# A 90-residue minibinder against an excinuclease ATPase subunit from Caulobacteraceae

The target site is crowded with positive charge. A strand running from Arg74 to Arg82 presents several arginines and a lysine, and a neighboring helix adds Lys108 and His109. Between them lie greasier or neutral patches around Leu97, Gly101 and Phe102. A binder must therefore satisfy charge and cover nonpolar surface at the same time.

The target is the excinuclease ATPase subunit, possibly one domain of it: MAILIPRRRLGAAVLALSLAFGPGLGQAAATKPTDEVTDAPLSVLQKPENLDRIGRDITFVFADAPGPIPQEGRLRSRKQVRNSKNAQADCEAALVLSLEGFAASARKHGATRVINMRSFWGGYPTSSAQTYKCARSKKMTSISLVGTLEGVK

The starting binder, a helical minibinder, is: SEEEEIRKEFYEELRELVKEVKKKYPYLSKEEVEGLMDKIDDYEKVKGDMEDLAVELIEEFEGFLPDPDDFEEVKEQLVELYEEYKRRKQ

The two are predicted to dock like this:
Amino acid sequence: MAILIPRRRLGAAVLALSLAFGPGLGQAAATKPTDEVTDAPLSVLQKPENLDRIGRDITFVFADAPGPIPQEGRLRSRKQVRNSKNAQADCEAALVLSLEGFAASARKHGATRVINMRSFWGGYPTSSAQTYKCARSKKMTSISLVGTLEGVK
Amino acid sequence: SEEEEIRKEFYEELRELVKEVKKKYPYLSKEEVEGLMDKIDDYEKVKGDMEDLAVELIEEFEGFLPDPDDFEEVKEQLVELYEEYKRRKQ
């Protein structure tokens, strides 16, 4: 059953409800005073189980040149998982979910690389080849990433 | 009553939309899907404002769907469900 029914596309006529956010870097993910933000290791992406879930056909580049992130091909993901007793595993799970989404978008657009990958917390992207930012509240573990589909306009 | 039936149908349509979005985008976690379902359930229990519910669901989908094209497609379907609810409630 195709339940996302194409004939229900009415977006332009009803955009009044979509006031808040465009596709840019206009809104940073917020943290609360009680959130604990840590640097978590990107090396978890070397685990075979994570690669199998994300797919080995897409490359993610977290080290990039200085400068603004291009608007064309820009992706943004905020993923949350419920806290377990293992905070590192929670951060890893959120990362893998985010990259699954980026990979799905890359495949849809015929891209093989997602570049300019940065954590996007507190109003500014942060770039690291080794770590990503992971926020943990009392109930939820969250990450926020931005990236760019290479060669997509 | 007719109004109660219209509200119940809207909640059910939203739940079906969430299920279909999960089917189309398997990278949505079980926790994210259950969070969306819990939000619908909570609004139903307290008979919360339907515009607020629709806006909150749109904001969650914007965070969960990294591709702007995919988000816009889901948003369009969600907004259509809400606009139909408004027309029937008149």
């Amino acid at each position: 059953m195709a339940i996302l029914i194409p004939r229900r596309r009415l977006g332009a006529a009803v955009l009044a409800l979509s006031l808040a956010f465009g596709p840019g870097l206009g809104q940073a993910a917020a943290t609360k005073p009680t959130d604990e933000v840590t640097d978590a290791p990107l090396s978890v992406l070397q685990k075979p189980e994570n690669l199998d879930r994300i797919g080995r056909d897409i490359t993610f580049v977290f080290a990039d040149a200085p400068g603004p992130i291009p608007q064309e091909g820009r992706l943004r993901s905020r993923k949350q998982v419920r806290n377990s007793k293992n905070a590192q595993a929670d951060c890893e799970a959120a990362l893998v979910l985010s990259l699954e989404g980026f990979a799905a978008s890359a495949r849809k657009h015929g891209a093989t690389r997602v570049i300019n990958m940065r954590s996007f917390w507190g109003g500014y992207p942060t770039s690291s080849a080794q770590t990503y930012k992971c926020a943990r509240s009392k109930k939820m573990t969250s990450i926020s990433l931005v990236g760019t589909l290479e060669g997509v306009k | 009553s007719e109004e109660e039936e219209i509200r119940k149908e809207f909640y059910e349509e939203l739940r079906e939309l969430v299920k279909e979005v999960k089917k189309k985008y398997p990278y949505l976690s079980k926790e994210e899907v259950e969070g969306l379902m819990d939000k619908i359930d909570d609004y139903e229990k307290v008979k919360g404002d339907m515009e607020d519910l629709a806006v909150e669901l749109i904001e969650e989908f914007e965070g969960f769907l990294p591709d702007p094209d995919d988000f816009e497609e889901v948003k369009e379907q969600l907004v259509e469900l809400y606009e139909e609810y408004k027309r029937r409630k008149q």

In this starting model, binder Glu32 and Glu60 form salt bridges (paired opposite charges) with target Lys79 and Arg78, and Asp70 pairs with Lys108. The loop around Pro66 and Asp67 bridges strand and helix. All structures and outcomes here are computed, so each binding effect is a forecast from a model, not a measurement. Each step alters the current lead, which is at first the starting binder.

## Step 1: leucine 28 to isoleucine, valine 55 to lysine

Leucine 28 to isoleucine with valine 55 to lysine: predicted binding is improved relative to the current lead. Residue 28, in a loop, keeps only a slight contact with target Lys79. In helix 3, Val55 grazes target Leu17, whereas Lys55 lies against target Phe21. The pose shifts, and binder Leu17 gains contact with target Ile5. The gain cannot be divided between the two replacements. Both are carried forward.

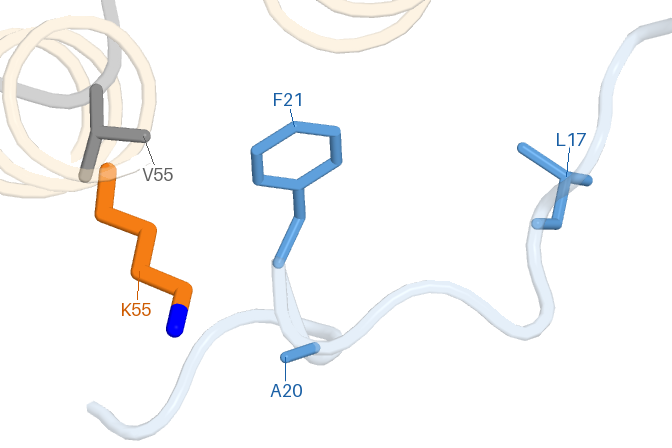
Valine 55 to lysine, with the old side chain gray, the new one orange, and target Leu17, Ala20 and Phe21 blue. Dashes in these pictures mark polar contacts in a single prediction; the text counts only contacts that most of the models share.

## Step 2: glutamate 72 to proline, glutamate 83 to alanine

Glutamate 72 to proline with glutamate 83 to alanine in the binder is expected to lower affinity for the target by a large margin. Both sites are in helix 4. Glu72 has no steady target contact and Glu83 only brushes target Val14, so lost contacts do not explain the drop. Proline fits poorly within helices, which may matter here, but the pair is not separated. No reliable complex is modelled, and the lead stands.

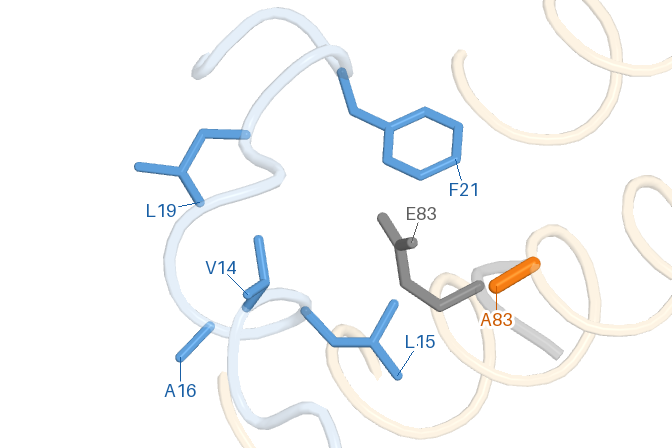
Glutamate 83 to alanine, shown with target Val14, Leu15, Ala16, Leu19 and Phe21.

## Step 3: lysine 55 to glutamate

The modelled complex suggests that lysine 55 to glutamate, versus the current lead, does not appreciably change binding to the target. Lys55 rests against target Phe21; Glu55 has no lasting target contact, and the pose shifts. The Phe21 contact probably contributes little by itself. The replacement is not kept.

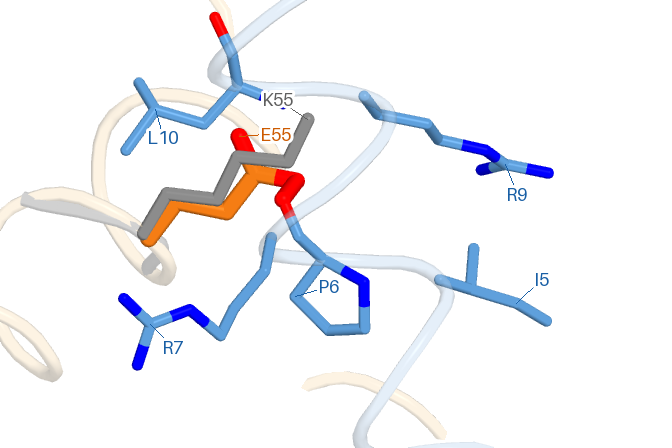
Lysine 55 to glutamate, with the old binder laid onto the new pose and target Ile5, Pro6, Arg7, Arg9 and Leu10 drawn.

## Step 4: lysine 55 to glutamate, proline 66 to leucine

On lysine 55 to glutamate with proline 66 to leucine: predicted binding goes down, and steeply. Pro66 sits in the loop before helix 4, sharing a backbone-to-backbone hydrogen bond with target Arg76 and touching Gly101 and Phe102. Since glutamate 55 alone makes little difference, suspicion falls on leucine 66. Leucine is nonpolar too, so the loss of proline's rigid ring is a plausible cause. The model gives no trustworthy new contacts, and the lead is unchanged.

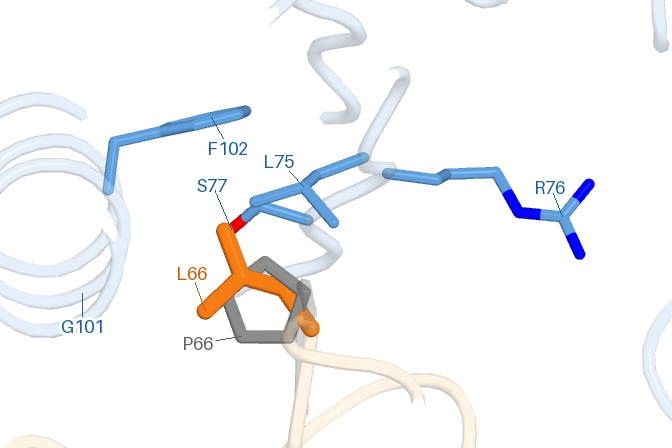
Proline 66 to leucine, shown with target Leu75, Arg76, Ser77, Gly101 and Phe102.

## Step 5: glutamate 80 to aspartate

In this binder, glutamate 80 to aspartate leaves predicted binding about the same. Glu80, in helix 4, lies against target Leu10 and Ala13; the shorter Asp80 reaches neither steadily. The pose shifts and binder Leu17 loses target Ile5. These peripheral contacts seem to be worth little. The lead keeps Glu80.

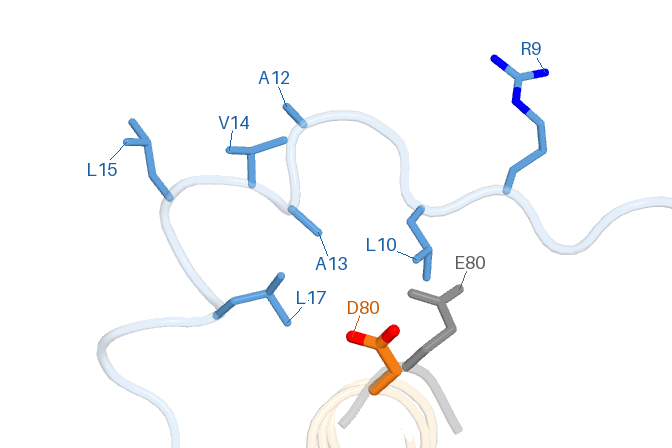
Glutamate 80 to aspartate, shown with target Arg9, Leu10, Ala12, Ala13, Val14, Leu15 and Leu17.

## Step 6: aspartate 67 to glutamate

Aspartate 67 to glutamate: predicted binding is much weakened relative to the current lead. In the loop before helix 4, Asp67 hydrogen-bonds to target Ser105 and His109 and lies close against Ser105. Glutamate has the same charge but is longer, so side-chain length is the likely problem. No dependable complex emerges, and Asp67 stays.

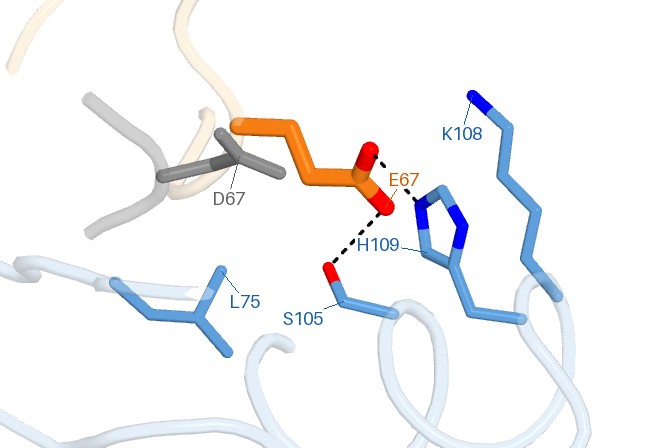
Aspartate 67 to glutamate, shown with target Leu75, Ser105, Lys108 and His109.

## Step 7: aspartate 67 to glutamate, phenylalanine 71 to glutamine

Aspartate 67 to glutamate with phenylalanine 71 to glutamine in the binder is expected to lower affinity for the target greatly. Asp67 again gives up its place beside Ser105 and His109. Phe71, in helix 4, has no steady target contact. Glutamate 67 alone is already very damaging, so the effect of glutamine 71 cannot be read. Neither replacement is kept.

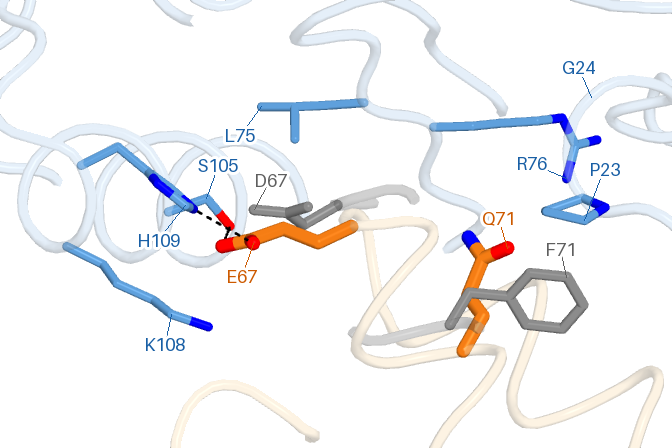
Aspartate 67 to glutamate and phenylalanine 71 to glutamine, shown with target Pro23, Gly24, Leu75, Arg76, Ser105, Lys108 and His109.

## Step 8: glutamate 80 to glycine

The modelled complex suggests that glutamate 80 to glycine, versus the current lead, leaves binding to the target roughly unchanged. Glycine has no side chain to meet target Leu10 and Ala13, and binder Leu17 again loses Ile5 as the pose shifts. As with aspartate, losing these contacts costs little in the prediction. Glu80 remains in the lead.

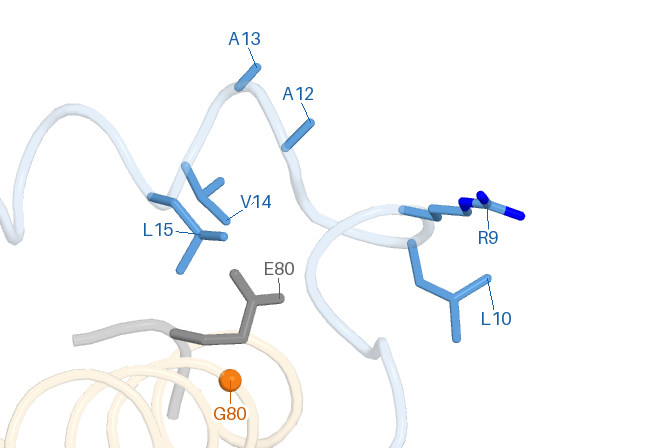
Glutamate 80 to glycine, shown with target Arg9, Leu10, Ala12, Ala13, Val14 and Leu15.

## Step 9: glutamate 59 to lysine, aspartate 67 to glutamate

On glutamate 59 to lysine with aspartate 67 to glutamate: predicted binding goes down by a wide margin. Glu59, in helix 3, makes slight contact with target Arg78, where a lysine would bring like charge. Yet glutamate 67 is enough to account for the loss, so lysine 59 remains unjudged. The lead is unaltered.

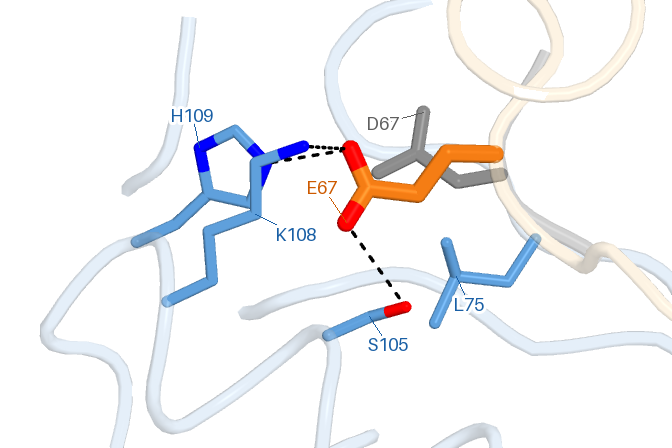
Aspartate 67 to glutamate, shown with target Leu75, Ser105, Lys108 and His109.

## Step 10: glutamate 32 to glutamine, proline 66 to glutamate

In this binder, glutamate 32 to glutamine with proline 66 to glutamate severely reduces predicted binding. Glu32, in helix 2, forms a salt bridge with target Lys79, which neutral glutamine cannot do. Pro66 holds its loop position beside Arg76, Gly101 and Phe102. Either change could be responsible, and no variant separates them. Both are dropped.

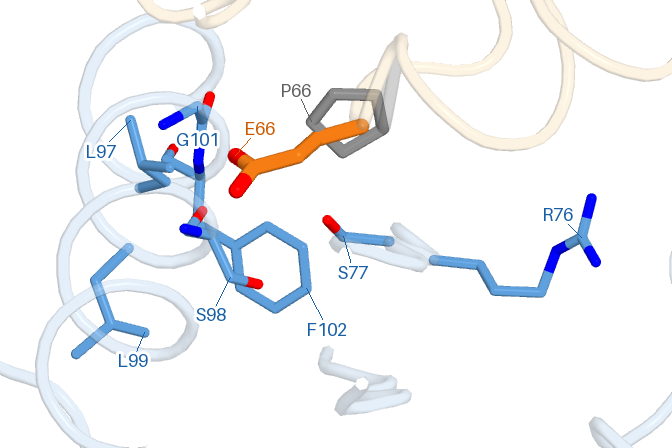
Proline 66 to glutamate, with the variant laid onto the earlier design's pose and target Arg76, Ser77, Leu97, Ser98, Leu99, Gly101 and Phe102 drawn.

## Step 11: aspartate 69 to lysine

Aspartate 69 to lysine: predicted binding is drastically weakened relative to the current lead. Asp69, at the start of helix 4, only skims target Lys108 and His109. Small as that contact is, a lysine there puts positive charge near Lys108, and repulsion is a likely reason. The lead keeps Asp69.

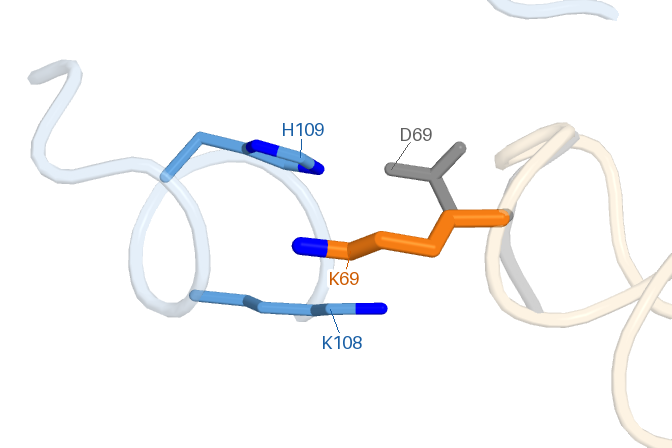
Aspartate 69 to lysine, with the variant laid onto the earlier design's pose and target Lys108 and His109 drawn.

## Step 12: glycine 63 to threonine, aspartate 69 to tryptophan

Glycine 63 to threonine with aspartate 69 to tryptophan in the binder is expected to lower affinity for the target, a plain loss. Residue 63, in helix 3, keeps its backbone-to-backbone hydrogen bond with target Arg78. Trp69 gains contact with His109 but gives up a negative charge near Lys108, a possible cost. The pose shifts, binder Leu17 loses Ile5, and the two effects stay entangled. The lead is retained.

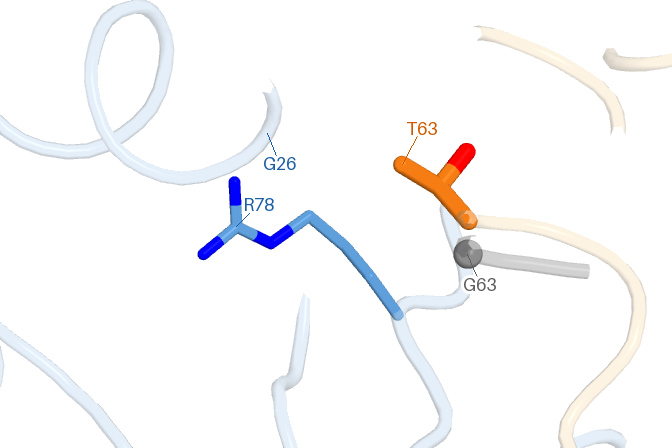
Glycine 63 to threonine, shown with target Gly26 and Arg78.

## Step 13: tyrosine 11 to alanine, phenylalanine 71 to isoleucine

The modelled complex suggests that tyrosine 11 to alanine with phenylalanine 71 to isoleucine, versus the current lead, tightens binding to the target. Neither site, in helix 1 or helix 4, steadily touches the target before or after. The pose shifts: binder Glu34 gains a salt bridge with target Arg82, while Leu17 loses Ile5. The new charge pair may help, but the contacts do not show which replacement matters. Both join the lead.

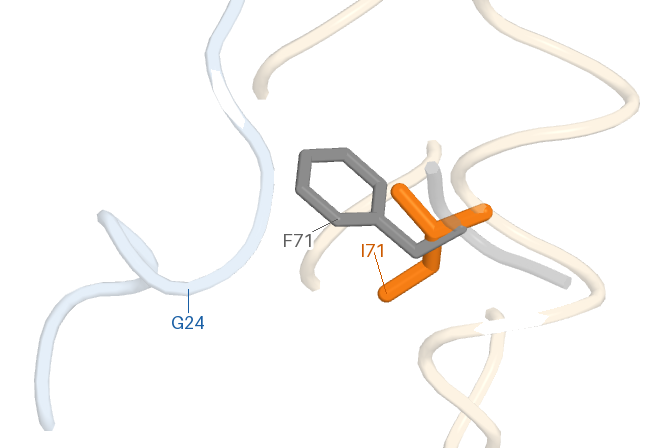
Phenylalanine 71 to isoleucine, shown with target Gly24.

## Step 14: serine 29 to histidine, phenylalanine 64 to tyrosine

On serine 29 to histidine with phenylalanine 64 to tyrosine: predicted binding goes down. In the loop before helix 2, the Ser29 side chain hydrogen-bonds to the backbone of target Gln80; His29 lies against Leu97 instead. Residue 64, in helix 3, keeps its backbone hydrogen bond to Lys79. The Glu34 pairing with Arg82 also disappears, which may contribute. The pair is unresolved, and neither is kept.

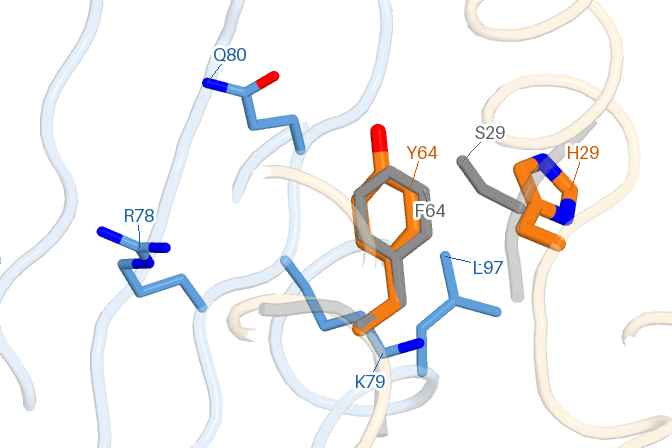
Serine 29 to histidine and phenylalanine 64 to tyrosine, shown with target Arg78, Lys79, Gln80 and Leu97.

## Step 15: aspartate 70 to serine

In this binder, aspartate 70 to serine strongly reduces predicted binding. Asp70, in helix 4, forms a salt bridge with target Lys108. Serine is polar but uncharged, so the loss of that pairing is the likely reason. The variant has no reliable modelled complex, and Asp70 stays.

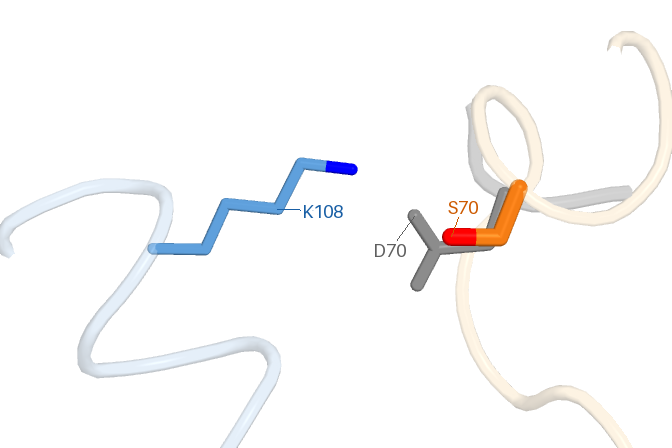
Aspartate 70 to serine, shown with target Lys108.

## Step 16: glycine 63 to glutamate

Glycine 63 to glutamate: predicted binding is greatly improved relative to the current lead. Gly63 offers target Arg78 only a backbone-to-backbone hydrogen bond. Glu63 keeps that bond and adds salt bridges with both Arg76 and Arg78, though the pose also shifts. Negative charge between two arginines is the probable source of the gain. Glutamate 63 is carried forward.

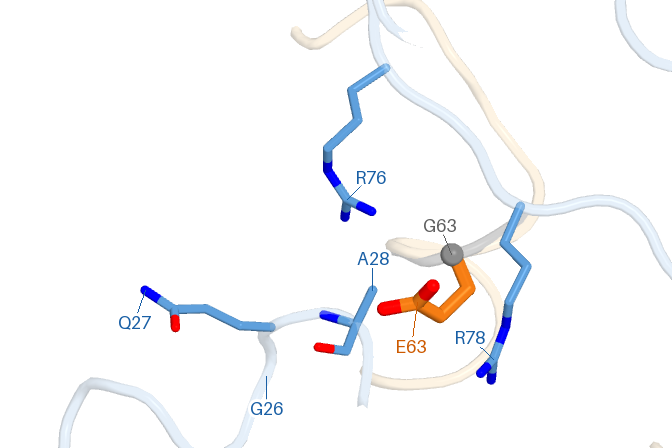
Glycine 63 to glutamate, shown with target Gly26, Gln27, Ala28, Arg76 and Arg78.

## Step 17: tyrosine 27 to aspartate, lysine 55 to isoleucine

Tyrosine 27 to aspartate with lysine 55 to isoleucine in the binder is expected to lower affinity for the target very substantially. Tyr27, in the loop before helix 2, lies against target Glu100 and Gly101, and its backbone hydrogen-bonds to Lys79. Aspartate loses the aromatic surface and brings negative charge near Glu100, a likely liability. Lys55 makes only slight contact with Phe21, but isoleucine 55 is not tested alone. The lead stands.

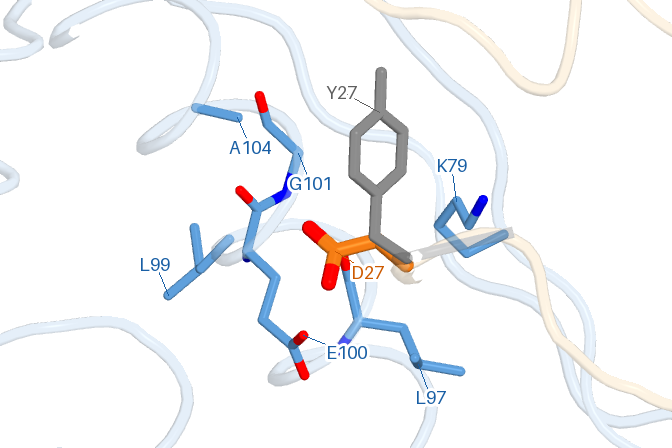
Tyrosine 27 to aspartate, with the variant laid onto the earlier design's pose and target Lys79, Leu97, Leu99, Glu100, Gly101 and Ala104 drawn.

## The final design

The best design is the lead from step 16, carrying isoleucine 28, lysine 55, alanine 11, isoleucine 71 and glutamate 63. Its predicted binding is far better than that of the starting binder.

Final binder: SEEEEIRKEFAEELRELVKEVKKKYPYISKEEVEGLMDKIDDYEKVKGDMEDLAKELIEEFEEFLPDPDDIEEVKEQLVELYEEYKRRKQ

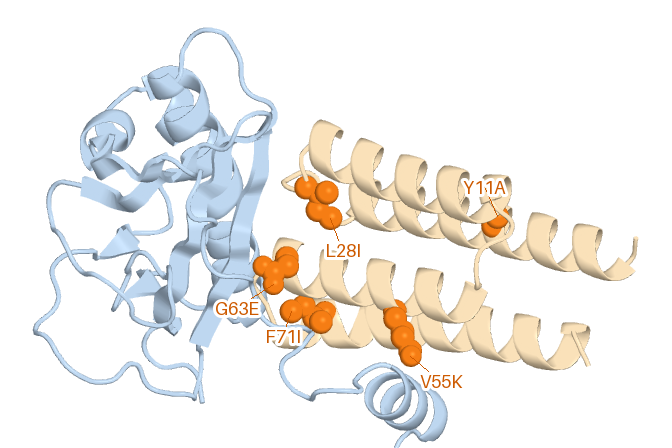
The whole final complex, with the target pale blue, the binder pale orange, and side chains that differ from the start as orange spheres.

## What this target wants from a binder

The predictions favor acidic side chains facing the basic strand. Glutamate 63 beside Arg76 and Arg78 is the clearest case. Glu32 pairs with Lys79 and Glu34 with Arg82 in the final model, though neither is tested alone.

Around target Ser105, Lys108 and His109, the predictions favor aspartate at 67, where the longer glutamate fails, and at 70, where uncharged serine fails. Residue 69 is best left acidic: lysine is very costly, and tryptophan does worse in a pair.

The connecting loops call for shape as well as charge. Proline at 66 is favored over leucine and, less certainly, glutamate. An aromatic residue at 27 and a small polar one at 29 look sensible, but both rest on paired replacements.

Position 80 tolerates change, and lysine and glutamate at 55 are predicted to perform alike. What to avoid is positive charge near Lys108, a longer acid at 67 and, more tentatively, proline at 72 within helix 4.